# Varying a nanobody against a Streptomyces carbohydrate-binding module

The target is a Streptomyces protein containing a family 20 carbohydrate-binding module.

Target sequence: MAESSVVATFNVTAYTRWGQQVHVTGDRPELGSWNPDKAVPLSSAAYPTWSATVVLPANTPVEYKYVIKGDNAPVVWESGLNRSTVTPPTGTYITHENFRD

Starting nanobody, numbered sequentially along the chain: QVQLVESGGGLVQAGGSLRLSCAASGILVRLSIMAWYRQDPGKQRALVARIYPGGDTKYDDSVKGRFTISRDNAKNTVHLQMNSLKPEDTAVYYCNAFSPRNSLEYWGQGTQVTVSS

Predicted structure:
């Protein structure tokens, strides 16, 4: 069993309206197991780049997708196929992506 | 080809129970966000219950404690157990699936539930 973990930094460029927030969800429990209510919120401190750091297990296949959540609005899932990666054995995993409309 | 087929609707007296079933093909229920919606005449479809791949559930406030969504991943089916039915539960109930894999949504054809007083 894998006992080690890596730090994953999710960076995504997204243009949002006031009151919207970008989140990341995926097939891992750490990403909410595809439940947007448990998705990881991203910070807009460097808007339009949204960023969050998540600890994930090492050497592990991960599928994920970005969503936009807002007031009283349905969750907006980015289009296209799930993004996928295999986390490295050590160190960090960093993305630099664009939200797919 | 994705197909969702609902069954189990019908006429029932207030206070009674029904169990709706949704048989899915072309997608895996265990990997999908599955839901039941209902549509009153002249209104938009409204969420009744949802179950996520991780097992979390969500319910409309009007059905909490009375309805239970569940799934059988081996049979690739989703169910809605509806207890303590009221006349206001009368509606067409639709099975809904959303696949995170490709962000596509699928609907069944609906099943009528009629609750008489």
């Amino acid at each position: 069993m894998a006992e080690s973990s890596v730090v994953a930094t999710f960076n995504v460029t997204a243009y949002t309206r006031w009151g919207q927030q970008v989140h990341v969800t995926g097939d891992r429990p750490e990403l909410g197991s595809w439940n947007p209510d448990k998705a990881v919120p991203l910070s807009s401190a460097a808007y339009p780049t949204w960023s969050a750091t998540v600890v994930l297990p090492a050497n592990t296949p991960v599928e994920y997708k970005y969503v936009i959540k807002g007031d009283n609005a349905p969750v907006v899932w980015e289009s296209g196929l799930n993004r996928s990666t295999v986390t490295p054995p050590t160190g960090t995993y960093i993305t630099h992506e664009n939200f797919r409309d | 080809q994705v197909q969702l087929v609902e069954s189990g609707g019908g006429l029932v007296q207030a206070g009674g129970s029904l169990r709706l079933s949704c048989a899915a093909s072309g997608i895996l229920v265990r990997l999908s966000i599955m839901a039941w919606y209902r549509q009153d005449p002249g209104k938009q479809r409204a969420l009744v219950a949802r179950i996520y791949p991780g097992g979390d559930t969500k319910y409309d406030d009007s059905v909490k404690g009375r309805f239970t969504i569940s799934r059988d991943n081996a049979k690739n089916t989703v169910h809605l157990q509806m207890n303590s039915l009221k006349p206001e539960d009368t509606a067409v109930y639709y099975c809904n699936a959303f696949s995170p894999r490709n962000s596509l949504e699928y609907w069944g054809q609906g099943t009528q539930v009629t609750v008489s007083s």

All structures and outcomes here are computed predictions, untested by experiment.

## Y52F

The binder's Y52, in CDR2, rests against target N35 and P36. Is the Y52F variant better, worse or tied with the starting design, our incumbent?

Worse, by prediction. It finds no reliable binding position. Phenylalanine lacks only tyrosine's hydroxyl, so that group may suit this polar loop, though the contacts show no hydrogen bond for it.

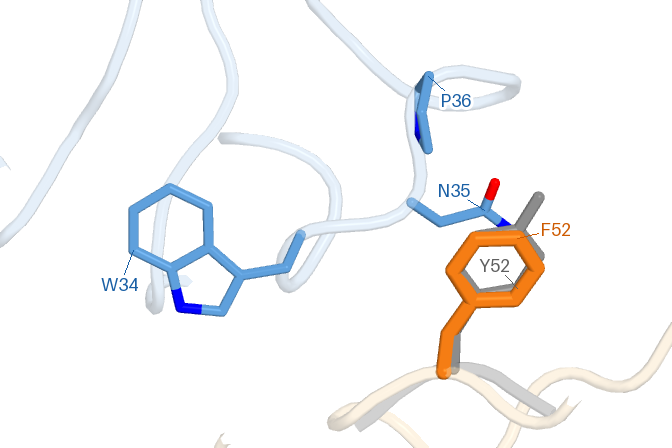
Y52F beside target W34, N35 and P36, with the old side chain gray, the new one orange and target residues blue. Only one of the repeated predictions is pictured each time, with dashes for its possible hydrogen bonds; the text goes by what most predictions agree on, which may be fewer bonds.

## L28T and Y52W

Binder L28, in CDR1, has no lasting target contact, while Y52 lies against target N35 and P36. Would L28T with Y52W mature affinity?

No, predicted affinity erodes, and the nanobody's placement becomes uncertain. Tryptophan may fit the loop poorly, but this variant cannot separate the replacements.

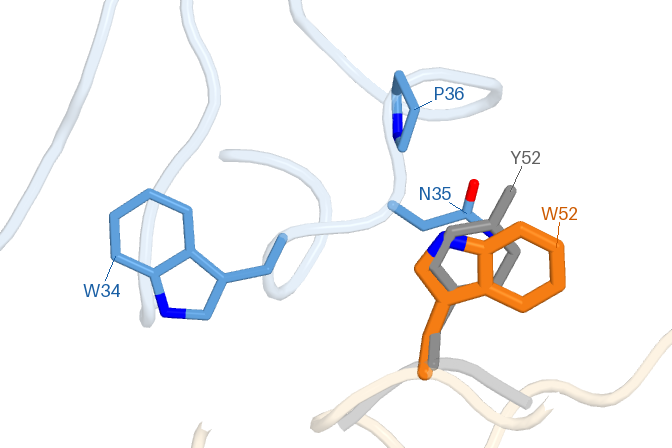
Y52W near target W34, N35 and P36.

## K58D

Binder K58, in CDR2, forms a salt bridge with target D37. What is the expected binding outcome of K58D?

Likely impaired relative to the incumbent. No dependable complex emerges, plausibly because an attraction to D37 becomes a repulsion between acids.

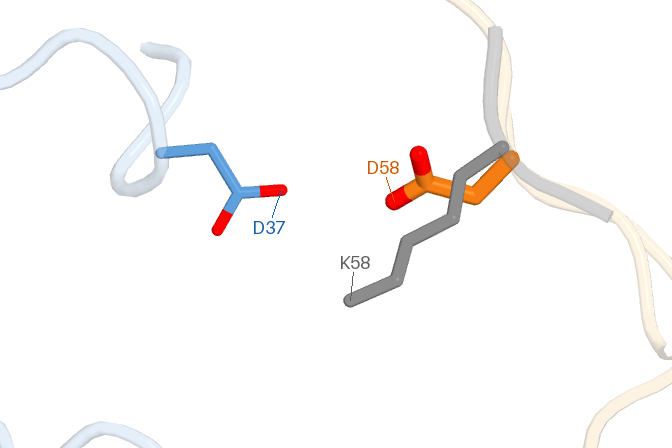
K58D and target D37.

## P100I

Binder P100, in CDR3, touches target W34, and its backbone hydrogen-bonds to target K65. With P100I, would the binder hold on more firmly?

Yes, far more firmly in the prediction, and this variant becomes the incumbent. Isoleucine keeps those contacts and also reaches target W77, although binder R101 loses its backbone hydrogen bond with target N82. The branched hydrocarbon probably fills the space against the tryptophans more fully than proline does.

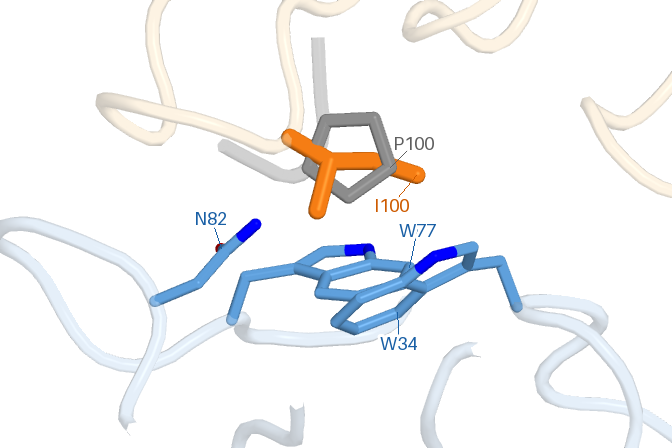
P100I among target W34, W77 and N82.

## F98V and S103E

In the binder's CDR3, F98 lies against target W77, while S103 hydrogen-bonds to target K65 and the backbone of target E78. Is F98V with S103E better, worse or a tie?

Far worse, as computed, with no convincing binding position. Valine may leave W77 poorly covered, and glutamate may be too long or unwelcome near acidic E78. Either or both could be responsible.

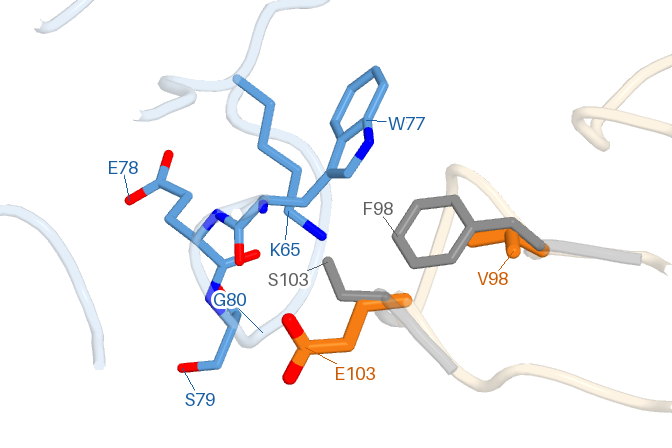
F98V and S103E with target K65, W77, E78, S79 and G80.

## I100F

Binder I100 contacts target W34 and W77, with its backbone bonded to target K65. Would I100F count as affinity maturation?

No, predicted affinity falls sharply, and the complex is no longer well defined. Phenylalanine is also hydrophobic, but its broad, rigid ring probably cannot fit where isoleucine does.

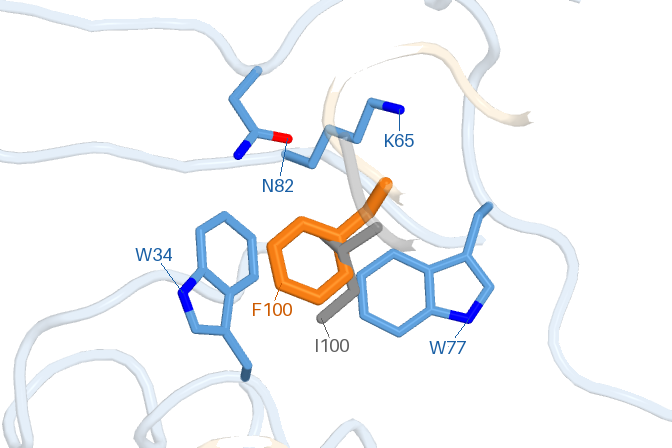
I100F among target W34, K65, W77 and N82.

## Y52W

Binder Y52 still meets target N35 and P36. How is Y52W alone expected to affect binding, now that the incumbent carries I100?

Binding is likely impaired. Tryptophan touches the same residues, but the salt bridge from binder K58 to target D37 disappears. The larger ring may shift how CDR2 sits on the target loop.

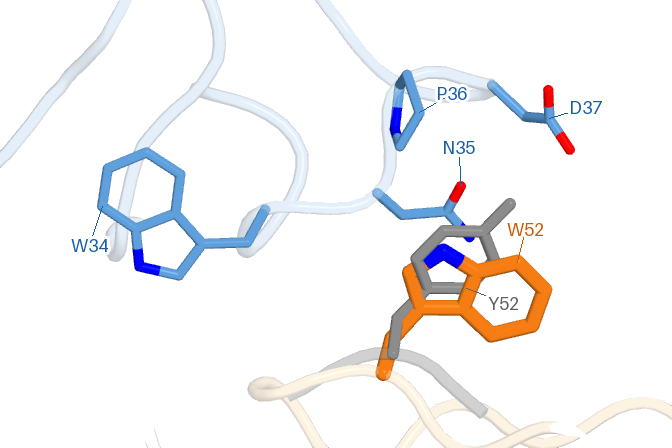
Y52W alongside target W34, N35, P36 and D37.

## S103N

Binder S103 hydrogen-bonds to target K65 and the target backbone at E78. Would S103N give a firmer hold?

No, the modelled hold is about as firm as before, so the incumbent keeps serine. Asparagine preserves those bonds and adds another to the backbone of target W77. Either neutral, polar side chain seems adequate, and the extra bond may only repay the cost of displacing water.

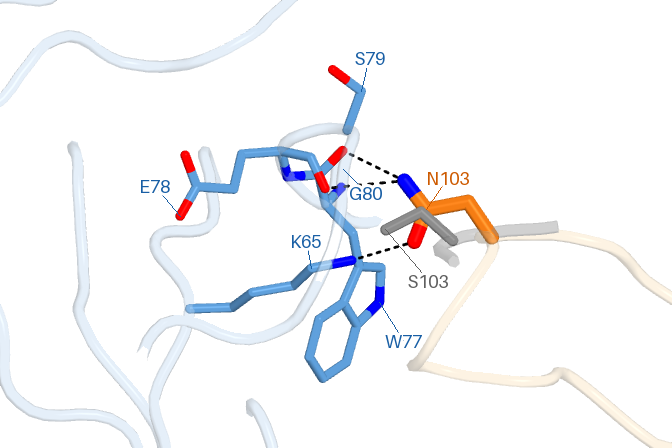
S103N with target K65, W77, E78, S79 and G80.

## G54P

Binder G54, in CDR2, just grazes target S33. Does G54P come out better, worse or level?

Far worse in the prediction, with no settled placement on the target. So light a contact hardly explains this. Glycine allows backbone angles that proline forbids, so the replacement may distort the loop carrying binder Y52, P53 and D56.

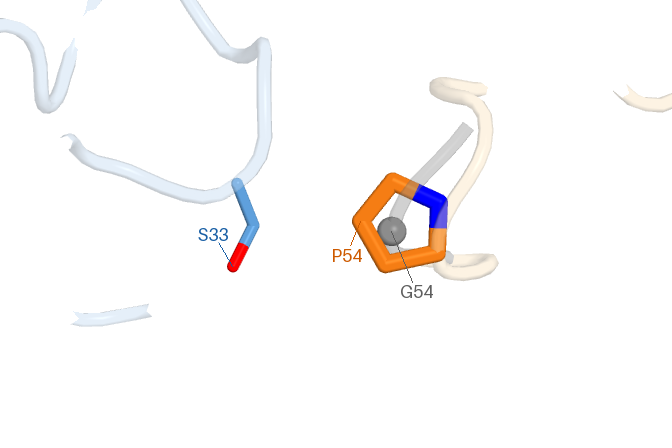
G54P near target S33.

## K58A

Binder K58 pairs its positive charge with target D37. Is K58A an affinity-maturing replacement?

No, it erodes predicted affinity. Alanine makes no persistent target contact. Since simply removing the lysine side chain hurts, as reversing its charge does, the salt bridge itself appears useful.

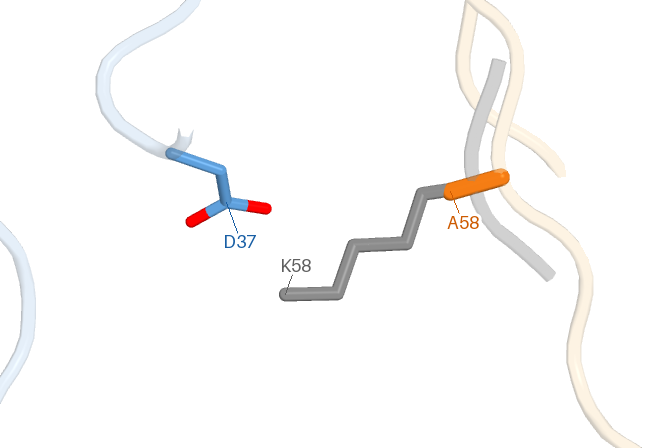
K58A and target D37.

## S32N and L104R

Neither binder S32, in CDR1, nor L104, in CDR3, touches the target consistently. What binding outcome is expected from S32N with L104R?

Likely improved, and both replacements join the incumbent. Neither new residue makes a lasting contact, so the contacts leave the gain unexplained. Loop shape or overall charge could contribute, but neither replacement can be credited alone.

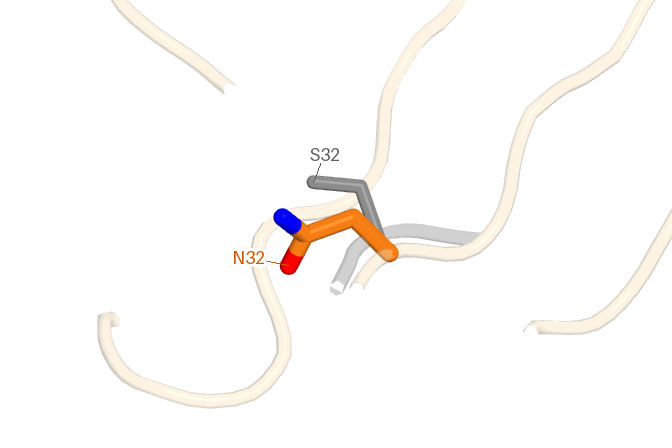
S32N, with no target residue close enough to draw.

## L31H and I100P

Binder L31, in CDR1, has no regular target partner, while I100 meets target W34 and W77 and bonds through its backbone to target K65. Would L31H with I100P tighten the grip?

No, the predicted grip is far looser. H31 also lacks a partner, and P100 keeps isoleucine's contacts, even W77. Binder R101 rearranges: it gains a salt bridge to target E63, plus packing and a backbone hydrogen bond with target N82, while losing its backbone bond to target K65 and its contact with target L81. Proline may touch the tryptophans less snugly, though histidine could share the blame.

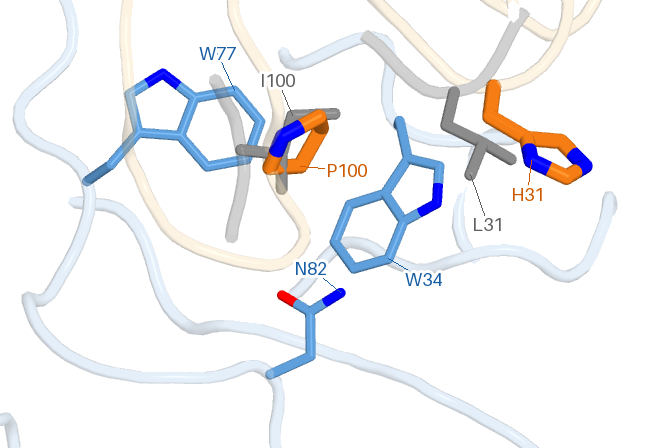
L31H and I100P, with target W34, W77 and N82.

## D56E

Binder D56, in CDR2, hydrogen-bonds to target N35 and forms a salt bridge with target K38. Does D56E rate as better, worse or tied?

Far worse, by prediction. Glutamate keeps both interactions, so the contacts do not account for the drop. Its longer, more flexible side chain may reach the same partners only at a cost in strain or freedom.

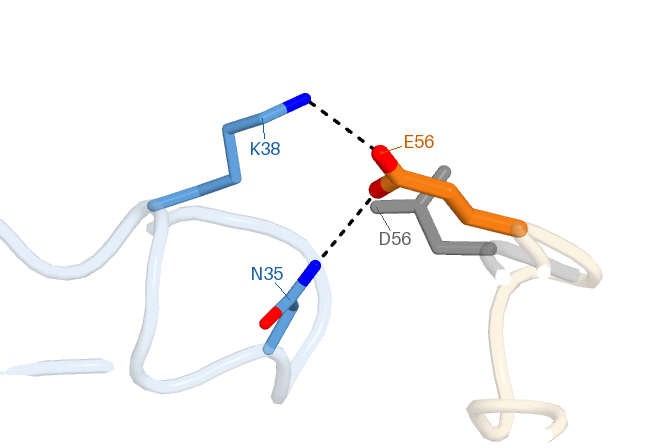
D56E beside target N35 and K38.

## F98M and I100V

Binder F98 and I100 both lean on target W77, and I100 also engages target W34 and K65. Would F98M with I100V mature affinity?

No, computed affinity erodes severely, and no trustworthy arrangement forms. Removing an aromatic ring while shortening its neighbor may leave the tryptophans poorly covered, though each replacement's share is unclear here.

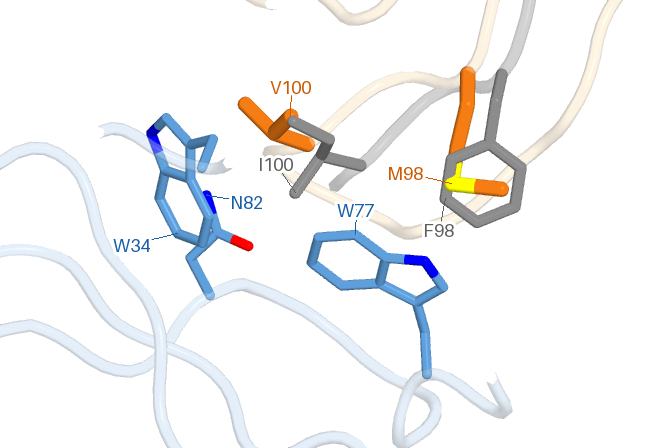
F98M and I100V near target W34, W77 and N82.

## D56G

Binder D56 holds target N35 by a hydrogen bond and target K38 by a salt bridge. How is D56G expected to bind relative to the incumbent?

Likely much more weakly, and its position on the target is unresolved. Glycine has no side chain to offer either partner and may also loosen CDR2. Together with D56E, this suggests that both charge and reach matter.

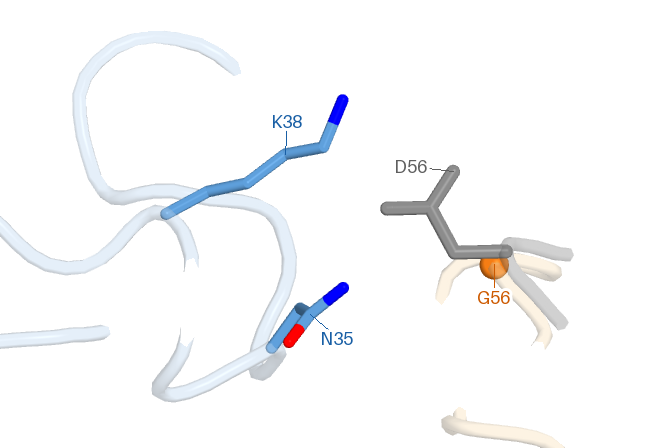
D56G beside target N35 and K38.

## N102R

Binder N102, in CDR3, makes no sustained target contact. Would the nanobody hold more firmly with N102R?

Yes, more firmly as modelled, making this variant the incumbent. Arginine also has no steady partner, so direct contacts offer no explanation. Longer-range attraction to acidic target residues is one possibility.

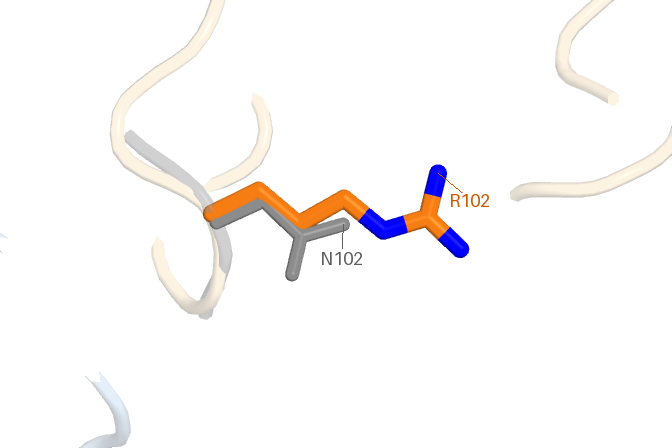
N102R, with no target residue near enough to show.

## I100V

Binder I100 spans target W34 and W77 and makes a backbone hydrogen bond to target K65. Is I100V better, worse or a tie?

Worse, as predicted. Valine retains W34 and the backbone bond but loses W77. Being a carbon shorter, it probably underfills the space against the tryptophans.

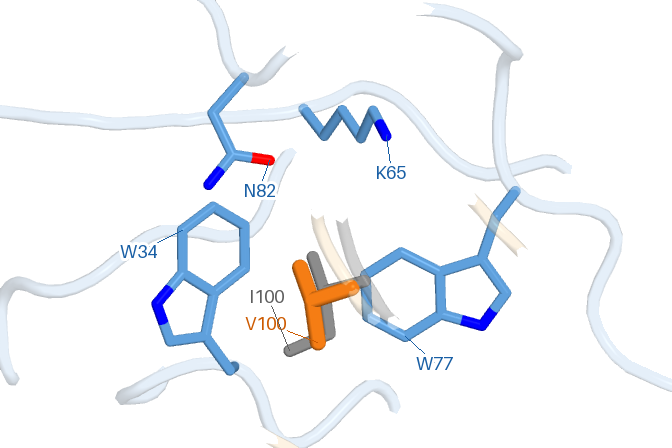
I100V among target W34, K65, W77 and N82.

## What this target wants from a binder

The best design carries S32N, P100I, N102R and L104R, and is predicted to bind far better than the start, with a confidently modelled interface.

Final sequence: QVQLVESGGGLVQAGGSLRLSCAASGILVRLNIMAWYRQDPGKQRALVARIYPGGDTKYDDSVKGRFTISRDNAKNTVHLQMNSLKPEDTAVYYCNAFSIRRSREYWGQGTQVTVSS

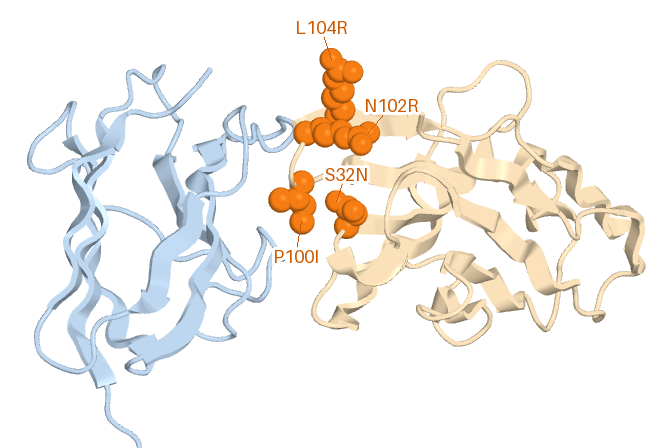
The whole final complex, with the target pale blue, the binder pale orange and side chains that differ from the start as orange spheres.

The predictions favor closely fitted hydrophobic cover for target W34 and W77. Binder I100 touches both, supported by P53 on W34 and by I33 and F98 on W77. Isoleucine suits position 100 better than proline, smaller valine or bulkier phenylalanine. F98 seems worth keeping, although it is never replaced alone.

Along the target loop from N35 to K38, the predictions favor the binder's original CDR2: tyrosine at 52, glycine at 54, short acidic aspartate at 56 and positive lysine at 58. They disfavor other aromatic rings at 52, proline at 54, a longer acid at 56 and the loss of either charge.

In the binder's CDR3, R101 rests on target L81, and a small, neutral hydrogen-bonding residue at 103, serine or asparagine, suits target K65 and the E78 backbone. The predictions also favor N102R and the pair S32N with L104R, so positions without steady target contacts deserve attention too.